Redesigning an antibody against peroxisomal protein 2

The starting design is an antibody Fv whose loops rest on a largely helical face of peroxisomal protein 2 from Schizosaccharomyces pombe. Every structure and binding outcome here is computed, not measured.

Target: MTHNTMLQRFNGLLEPTHLYIVSVVAYSACNRPDKISGIAKEAMEHVGPSIYPKLREALVKSSPLVGFPRTINSLREMTTNIPPPFPDEFARAADADIDTGKRGKIYFEKTYGKVTQRVLRSMQSSSLDLANIALDYAYGKVLSFNEVVSPLETSLMIIAALVPQDVNPQLRGHLKGALNHGATKEQVMSARNIALEISKECGIQFKGDIETL

Starting antibody: VH: EVQLVQSGAEVKKPGSSVKVSCKASGGRFSDYAISWVRQAPGQGLEWMGVIIPILGTANYAQKFQGRVTITADESTSTAYMELSSLRSEDTAVYYCARDLWFGEDYFDYWGQGTLVTVSS VL: NFMLTQPHSVSESPGKTVTISCTRSSGSIADNYVQWYQQRPGSAPTTVIYEDNQRPSGVPDRFSGSIDSSSNSASLTISGLKTEDEADYYCQSYDSSNHEWVFGGGTKLTVL

Predicted complex (target, then binder):
């Protein structure tokens, strides 16, 4: 029986690279850093060492959604148990030469499309500062950097981060936003279903049904 | 199955107020907003305002600002719309509608409507 | 503030196609999604088109929505008209500047 690998457990739902990104981020969001190294080892064996910087970047990109403490612990598990195949670098070093605020705004607008202004208004109604931090920091500096993890892969990562948190309004926006970034309906639903299954394994208690497309 | 069930018809005198309830079922109340829309006899639909229960905030159409209050009780999954200083032109059917406020922009389910008649 | 203008009434025979227009007075119709609601006499409205051209589950594919930026309008098209389609139809869009929902004035569809 072969259900002890992520690839076998979720066979055919996502291509391997997307599966591993979704898996490490879902476990990180569930506060299960102990699961990360096993998944990263499987990913390197199946895809090769080039997936390591993608998994690291996916975890880094998840930090505005998952939070720094869980992200720190997840990254530590990976680096402590798997020697990095490449030297670490400042992936965003070239961002000093560009307007990341504009990049983030464009990314935010692509994510939400015609509902952008109502989404922005809803955040502003709670806090003007939070809305600005979301645009300038979360979207500007983190999510809109796509040289390592693409916009499509980023959208699948976001779904994986949000499902365990039981936040249907925000999840709803990103399920549709993933389509806007080039994911198929099948990829979106697979990412959501994988993250839901991981959440259940980790003992996450949901107050109701988790959003779908 | 999503349902929005509203309180029964009311007859009110000018100058009084009315409070209409809208009980939601078949979904998680805090995931959605509730908008209120009215329709005077033989007339079109007119948006009055919205409550977003998870935020605890309401927004009102400028026309109704100062006269309408929209609230929600998460423990009973019920939204309320109260309209004060009633006039005869407030005679209308009042609808609640489930509003997908974050990430999507439309009403997916409507209540059955509550007729409020304002007459002396 | 913008207004959404619809014809007061339209009529057409069973089996034919009708188009109901919804013209935005200022700003671009393409800036915000357009919804369409059907209201039969004595009943609450129901959604027949959302997000410009999407159909809720259970709405037949003979209902379609479209956007025409050049005329600054949205359209609801109903093909293969049935007598049960006789109803009032309202378009709706969001006013981002004033944070309000705007409805069109409504169109009475008669199927003769």
């Amino acid at each position: 029986m072969t259900h002890n690998t992520m690839l076998q457990r979720f066979n055919g739902l996502l291509e391997p690279t997307h599966l591993y990104i979704v898996s490490v981020v879902a476990y990180s969001a569930c506060n299960r850093p102990d699961k990360i190294s096993g998944i990263a080892k499987e990913a390197m064996e199946h895809v090769g060492p080039s997936i390591y910087p993608k998994l690291r970047e996916a975890l880094v990109k998840s930090s505005p959604l998952v939070g720094f403490p869980r992200t720190i612990n997840s990254l530590r598990e990976m680096t402590t148990n798997i020697p990095p195949p490449f030297p670490d670098e400042f992936a965003r070093a070239a961002d000093a030469d560009i307007d990341t605020g504009k990049r983030g705004k464009i990314y935010f607008e692509k994510t939400y499309g015609k509902v952008t202004q109502r989404v922005l208004r809803s955040m502003q109604s709670s806090s003007l500062d939070l809305a600005n931090i979301a645009l300038d920091y979360a979207y500007g500096k983190v999510l809109s950097f796509n040289e390592v993890v693409s916009p499509l892969e980023t959208s699948l990562m976001i779904i994986a981060a949000l499902v365990p948190q039981d936040v249907n309004p925000q999840l709803r926006g990103h399920l549709k936003g993933a389509l806007n970034h080039g994911a198929t309906k099948e990829q979106v639903m697979s990412a959501r279903n994988i993250a839901l299954e991981i959440s259940k394994e980790c003992g996450i208690q949901f107050k109701g049904d988790i959003e779908t497309l | 199955e999503v349902q929005l069930v509203q309180s029964g018809a009311e007859v009110k005198k000018p100058g009084s107020s009315v409070k209409v309830s809208c009980k939601a079922s078949g979904g998680r109340f805090s995931d959605y907003a509730i908008s209120w829309v009215r329709q005077a006899p033989g007339q079109g639909l007119e948006w009055m305002g919205v409550i977003i229960p998870i935020l605890g905030t309401a927004n009102y159409a400028q026309k109704f600002q100062g006269r309408v209050t929209i609230t929600a009780d998460e423990s009973t999954s019920t939204a309320y719309m109260e309209l004060s200083s009633l006039r005869s032109e407030d005679t209308a059917v009042y609808y609640c509608a489930r509003d997908l406020w974050f990430g999507e922009d439309y009403f997916d389910y409507w209540g059955q409507g509550t007729l409020v008649t304002v007459s002396s | 503030n913008f207004m959404l203008t619809q014809p007061h009434s339209v009529s057409e025979s069973p089996g034919k196609t009708v188009t109901i227009s919804c013209t935005r007075s200022s700003g671009s119709i393409a800036d915000n999604y357009v919804q369409w609601y059907q209201q039969r006499p004595g009943s609450a409205p129901t959604t027949v088109i959302y997000e410009d051209n999407q159909r809720p589950s259970g709405v037949p594919d003979r209902f379609s929505g479209s956007i025409d930026s050049s005329s600054n309008s949205a359209s609801l098209t109903i093909s293969g008209l049935k007598t049960e389609d006789e109803a009032d139809y309202y378009c709706q869009s969001y006013d981002s500047s004033n944070h309000e929902w705007v409805f069109g004035g409504g169109t009475k569809l008669t199927v003769l």

Numbering runs sequentially along each chain. Antibody residues are marked heavy or light, and all others are the target's.

The third heavy loop sits at the centre. Heavy Phe102 nestles against Tyr112, Val119, Pro169 and Gln170, while heavy Asp99 and heavy Asp105 form salt bridges with Arg118. Around them, heavy Arg28 pairs with Asp166, light Glu51 with Lys176, and light Asp52 with Lys114.

Suppose heavy p.Leu55Phe and light p.His99Tyr were present. Would the antibody bind less well? Yes, slightly, the prediction says, so the start remains the working design. Heavy Leu55 grazes Ser122, Ser125 and Ser126, whereas phenylalanine settles on Ser122. Both rings at light 99 lean on Arg121. These contacts don't explain the dip.

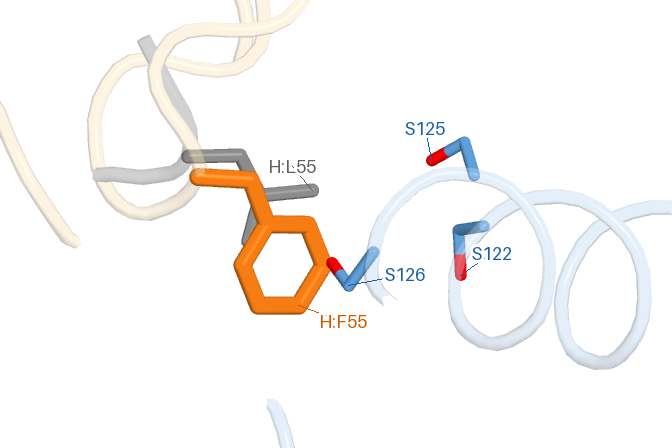
Heavy p.Leu55Phe near Ser122, Ser125 and Ser126, with the old side chain gray, the new one orange and target residues blue. Only one of the repeated predictions is pictured each time, with dashes for its possible hydrogen bonds; some don't hold up in repeat predictions, and the text doesn't count them.

If heavy p.Gly103Tyr and light p.Asp31Trp were adopted, would they be worth keeping? No, predicted binding declines sharply. Heavy Gly103 lies close to Tyr112, Val115, Val119 and Gly173, and light Asp31 brushes Lys114. With both enlarged, the antibody cannot be placed reliably. Crowding is plausible, but either change could be responsible.

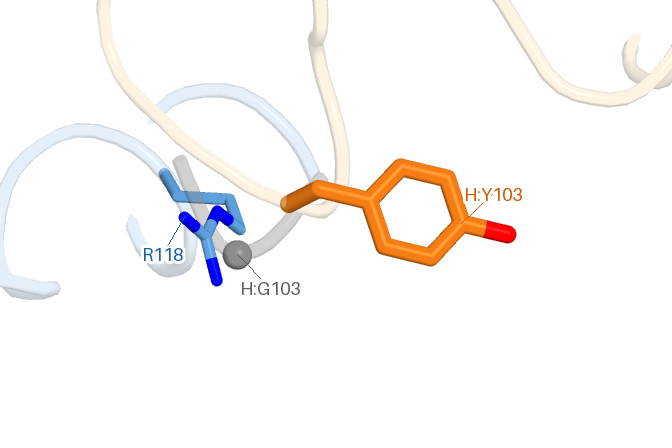
Heavy p.Gly103Tyr near Arg118, with the old antibody overlaid on the new pose.

Are heavy p.Leu55Phe and heavy p.Glu104Tyr likely to harm binding? No, they are predicted to help, and both enter the working design. Heavy Phe55 again meets Ser122. Heavy Glu104 rests on Arg172 alone, while tyrosine also reaches Lys176, perhaps because a broad ring suits the long stems of these basic residues. The loop's backbone gains hydrogen bonds to both.

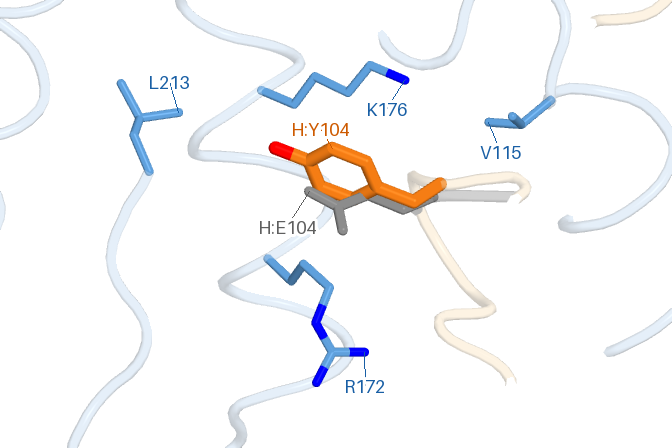
Heavy p.Glu104Tyr with Val115, Arg172, Lys176 and Leu213.

Would I regret ordering heavy p.Trp101Tyr, heavy p.Phe102Trp and light p.Tyr33Trp? Not really; modelled binding is about the same, and the working design stands. Heavy Tyr101 preserves the contacts with Pro169 and Arg172. Heavy Trp102 extends to Ser122 and Met123 and hydrogen-bonds to Tyr112, which phenylalanine's ring cannot do. Light Trp33 keeps Lys114 but loses Val115, so gains and losses may cancel.

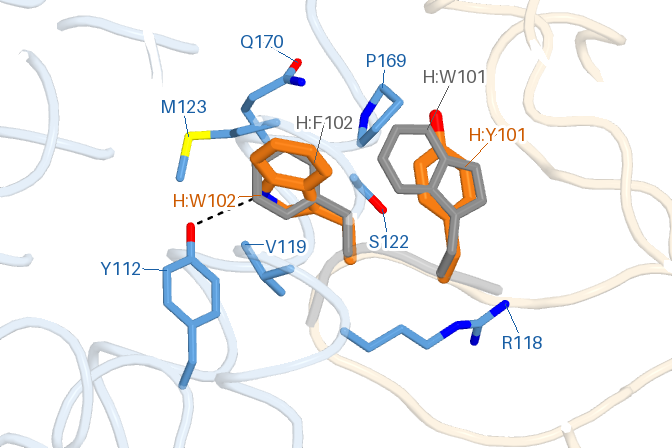
Heavy p.Phe102Trp and heavy p.Trp101Tyr with Tyr112, Ser122, Met123 and Pro169.

Could heavy p.Gly103Ser weaken the interaction? Yes, it is expected to, so glycine stays. Serine retains the backbone hydrogen bond to Lys176 and adds contacts with Arg172 and Gly173. Despite other gains, heavy Asp99 loses its bridge to Arg118, heavy Trp101 its bond to Arg172, and heavy Phe102 its contact with Tyr112. Even a small side chain seems to disturb this loop.

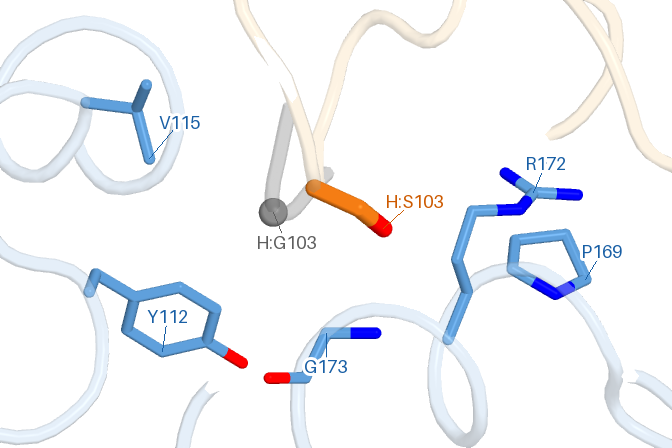
Heavy p.Gly103Ser with Tyr112, Arg172 and Gly173.

Suppose heavy p.Gly103Ser came with heavy p.Tyr104Glu. Would that make a poorer binder? Yes, a poorer one by prediction, and neither is kept. Heavy Ser103 bonds to Arg172 in place of glycine's backbone link to Lys176. Heavy Glu104 trades the ring's packing on both for a salt bridge with Lys176, which apparently cannot rescue the serine.

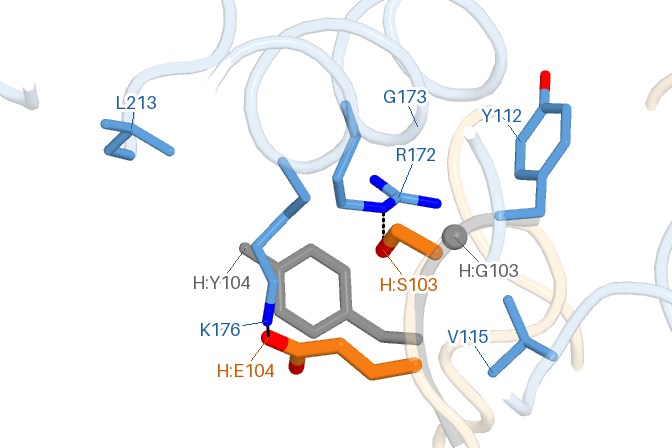
Heavy p.Gly103Ser and heavy p.Tyr104Glu with Arg172, Gly173 and Lys176.

If heavy p.Thr57Ala and heavy p.Phe102Trp were adopted, would they earn their place? Not especially; computed binding hardly moves, and both are set aside. Heavy Trp102 again gains Ser122, Met123 and the bond to Tyr112, while heavy Ala57 gives up a faint touch on Ser125. Elsewhere, contacts come and go.

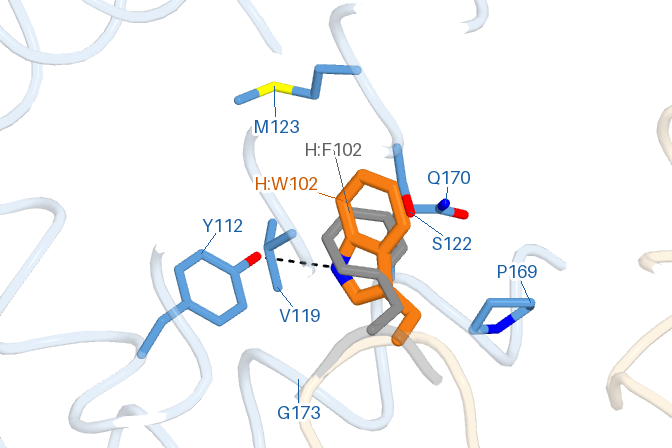
Heavy p.Phe102Trp with Tyr112, Val119, Ser122 and Met123.

Is heavy p.Phe102Trp with light p.Asn32His likely to be harmful? No, a slight benefit is predicted, and both carry forward. The tryptophan makes the same contacts as in the previous round. Light His32 skims Gln117 as well as the Lys114 that asparagine reaches. That is a thin explanation for the difference, so the credit belongs to the pair.

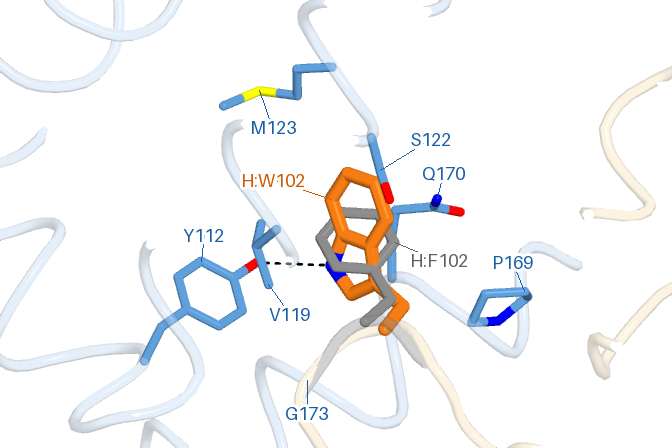
Heavy p.Phe102Trp with Tyr112, Met123, Pro169 and Gln170.

Would I regret ordering heavy p.Ala33Thr, heavy p.Trp102Phe and light p.His32Asn? Probably; predicted binding gets worse, so the working design is unchanged. Heavy Phe102 gives up Ser122, Met123, Gln170 and the bond to Tyr112, and light Asn32 no longer reaches Gln117. Heavy Thr33 adds only a glancing contact with Arg118, seemingly too little to compensate.

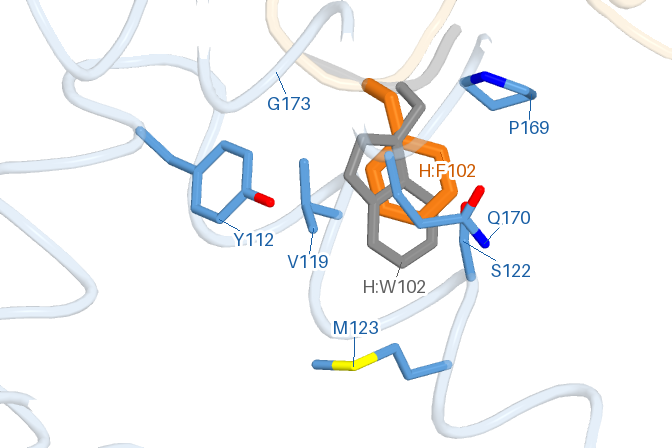
Heavy p.Trp102Phe with Tyr112, Ser122, Met123 and Gln170.

Could heavy p.Phe55Gly, heavy p.Thr57Ala, heavy p.Leu100Ile and heavy p.Trp101Tyr weaken the interaction? Unlikely; they are predicted to strengthen it slightly, and all four join the working design. Heavy Phe55 by now has no stable contact and heavy Thr57 only grazes Ser125, so trimming them probably costs little. Heavy Ile100 stays against Arg172, while the backbone bond to that arginine passes to heavy Tyr101, which keeps Pro169 but leaves Ser122. No single change can claim the gain.

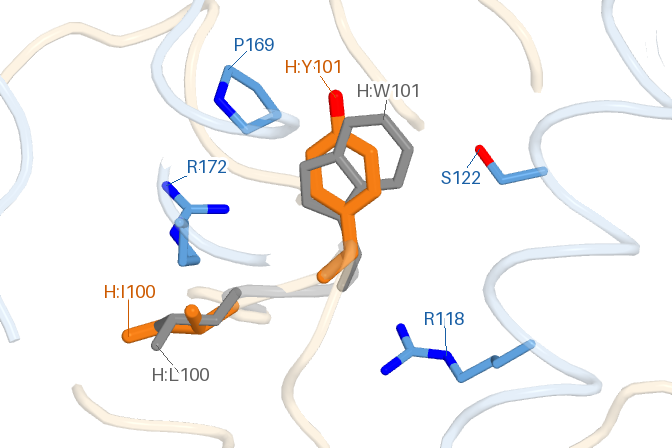
Heavy p.Trp101Tyr and heavy p.Leu100Ile with Arg118, Ser122, Pro169 and Arg172.

Suppose the antibody carried heavy p.Arg28Glu and heavy p.Tyr101Met. Would it bind more poorly? Yes, according to the prediction, and both are dropped. Reversing the charge at heavy 28 removes the bridge to Asp166 and loosens contact with Lys207 and Gly208. Heavy Met101 leans on Arg118 instead of Pro169, and heavy Trp102 loses Tyr112 and Ser122. Either change could account for the decline.

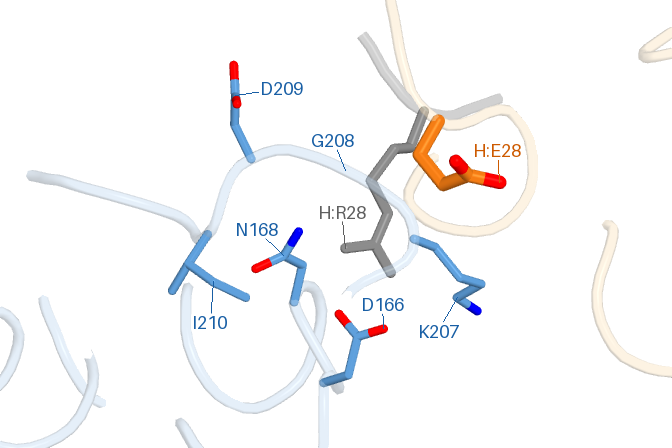
Heavy p.Arg28Glu with Asp166, Lys207 and Gly208.

If heavy p.Trp102Leu and heavy p.Asp105Tyr were adopted, would they be worth keeping? No, modelled binding falls steeply. Of the tryptophan's broad footprint, leucine retains only Pro169. Heavy Tyr105 lies against Val115 and Lys176 but lacks the charge to pair with Arg118. The antibody also shifts on the target, suggesting that the pair unseats the central loop.

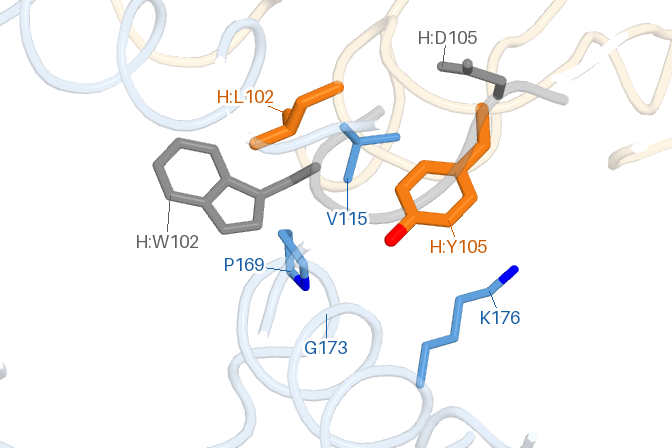
Heavy p.Trp102Leu and heavy p.Asp105Tyr with Val115, Pro169 and Lys176, the old antibody overlaid on the new pose.

Are heavy p.Gly27Tyr, heavy p.Asp105Gln and light p.His32Asn likely to hurt binding? No, they are predicted to be roughly neutral, and none is adopted. Neither residue at heavy 27 steadily engages the target, and both at light 32 just brush Lys114. Heavy Gln105 keeps Val115 but loses the bridge to Arg118, hinting that this bridge is dispensable here.

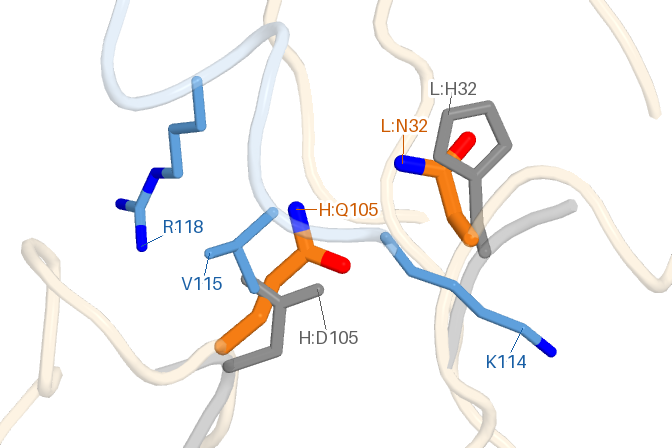
Heavy p.Asp105Gln and light p.His32Asn with Lys114, Val115 and Arg118.

Would I regret ordering heavy p.Gly27Tyr, heavy p.Asp105Glu and light p.His32Asn? Not really; expected binding is about level, and the working design holds. Heavy 27 and light 32 behave as in the previous round. Heavy Glu105 keeps aspartate's charge, yet rests on Val115 and Arg118 without the salt bridge, again at no apparent cost.

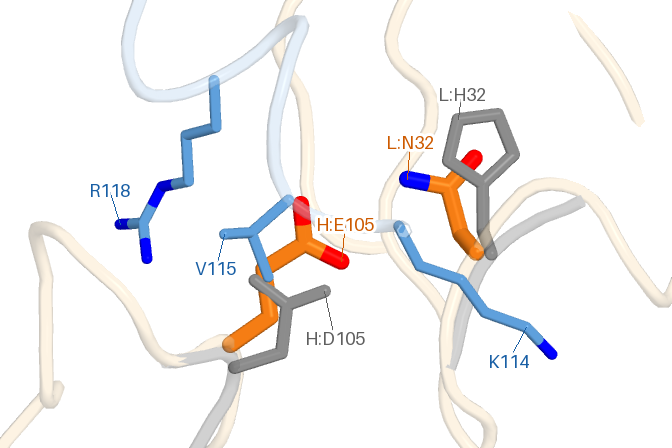
Heavy p.Asp105Glu and light p.His32Asn with Lys114, Val115 and Arg118.

The best design overall carries the heavy changes p.Leu55Gly, p.Thr57Ala, p.Leu100Ile, p.Trp101Tyr, p.Phe102Trp and p.Glu104Tyr, plus light p.Asn32His. It is predicted to bind far better than the start, with a confidently modelled interface.

Final antibody: VH: EVQLVQSGAEVKKPGSSVKVSCKASGGRFSDYAISWVRQAPGQGLEWMGVIIPIGGAANYAQKFQGRVTITADESTSTAYMELSSLRSEDTAVYYCARDIYWGYDYFDYWGQGTLVTVSS VL: NFMLTQPHSVSESPGKTVTISCTRSSGSIADHYVQWYQQRPGSAPTTVIYEDNQRPSGVPDRFSGSIDSSSNSASLTISGLKTEDEADYYCQSYDSSNHEWVFGGGTKLTVL

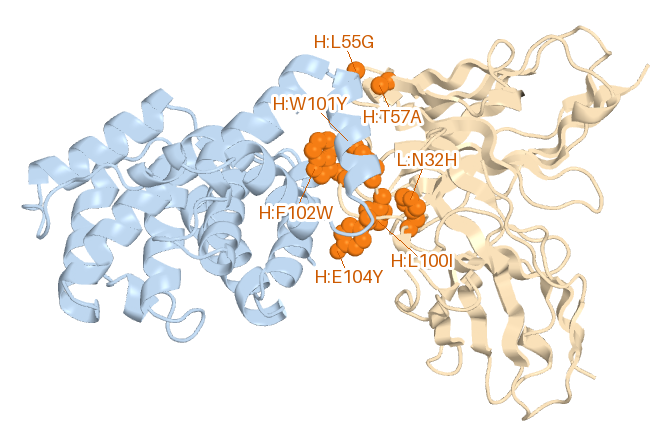
The final complex, with the target pale blue, the antibody pale orange and side chains that differ from the start as orange spheres.

For this target, the predictions favor an aromatic third heavy loop: tyrosine or tryptophan at heavy 101 against Pro169, tryptophan at heavy 102 bonding to Tyr112 and reaching Met123, glycine at heavy 103, and tyrosine at heavy 104 across Arg172 and Lys176. Only the glycine is tested alone, so the other preferences are inferred from combinations.

Around that core, the favored designs keep complementary charges: heavy Arg28 for Asp166, heavy Asp99 for Arg118, light Glu51 for Lys176 and light Asp52 for Lys114. Heavy 105 appears to accept aspartate, glutamate or glutamine, and heavy 55 and heavy 57 can be small. The predictions argue against adding a side chain at heavy 103, combining an acid at heavy 28 with methionine at heavy 101, or shrinking heavy 102 to leucine while placing a bulky ring at heavy 105.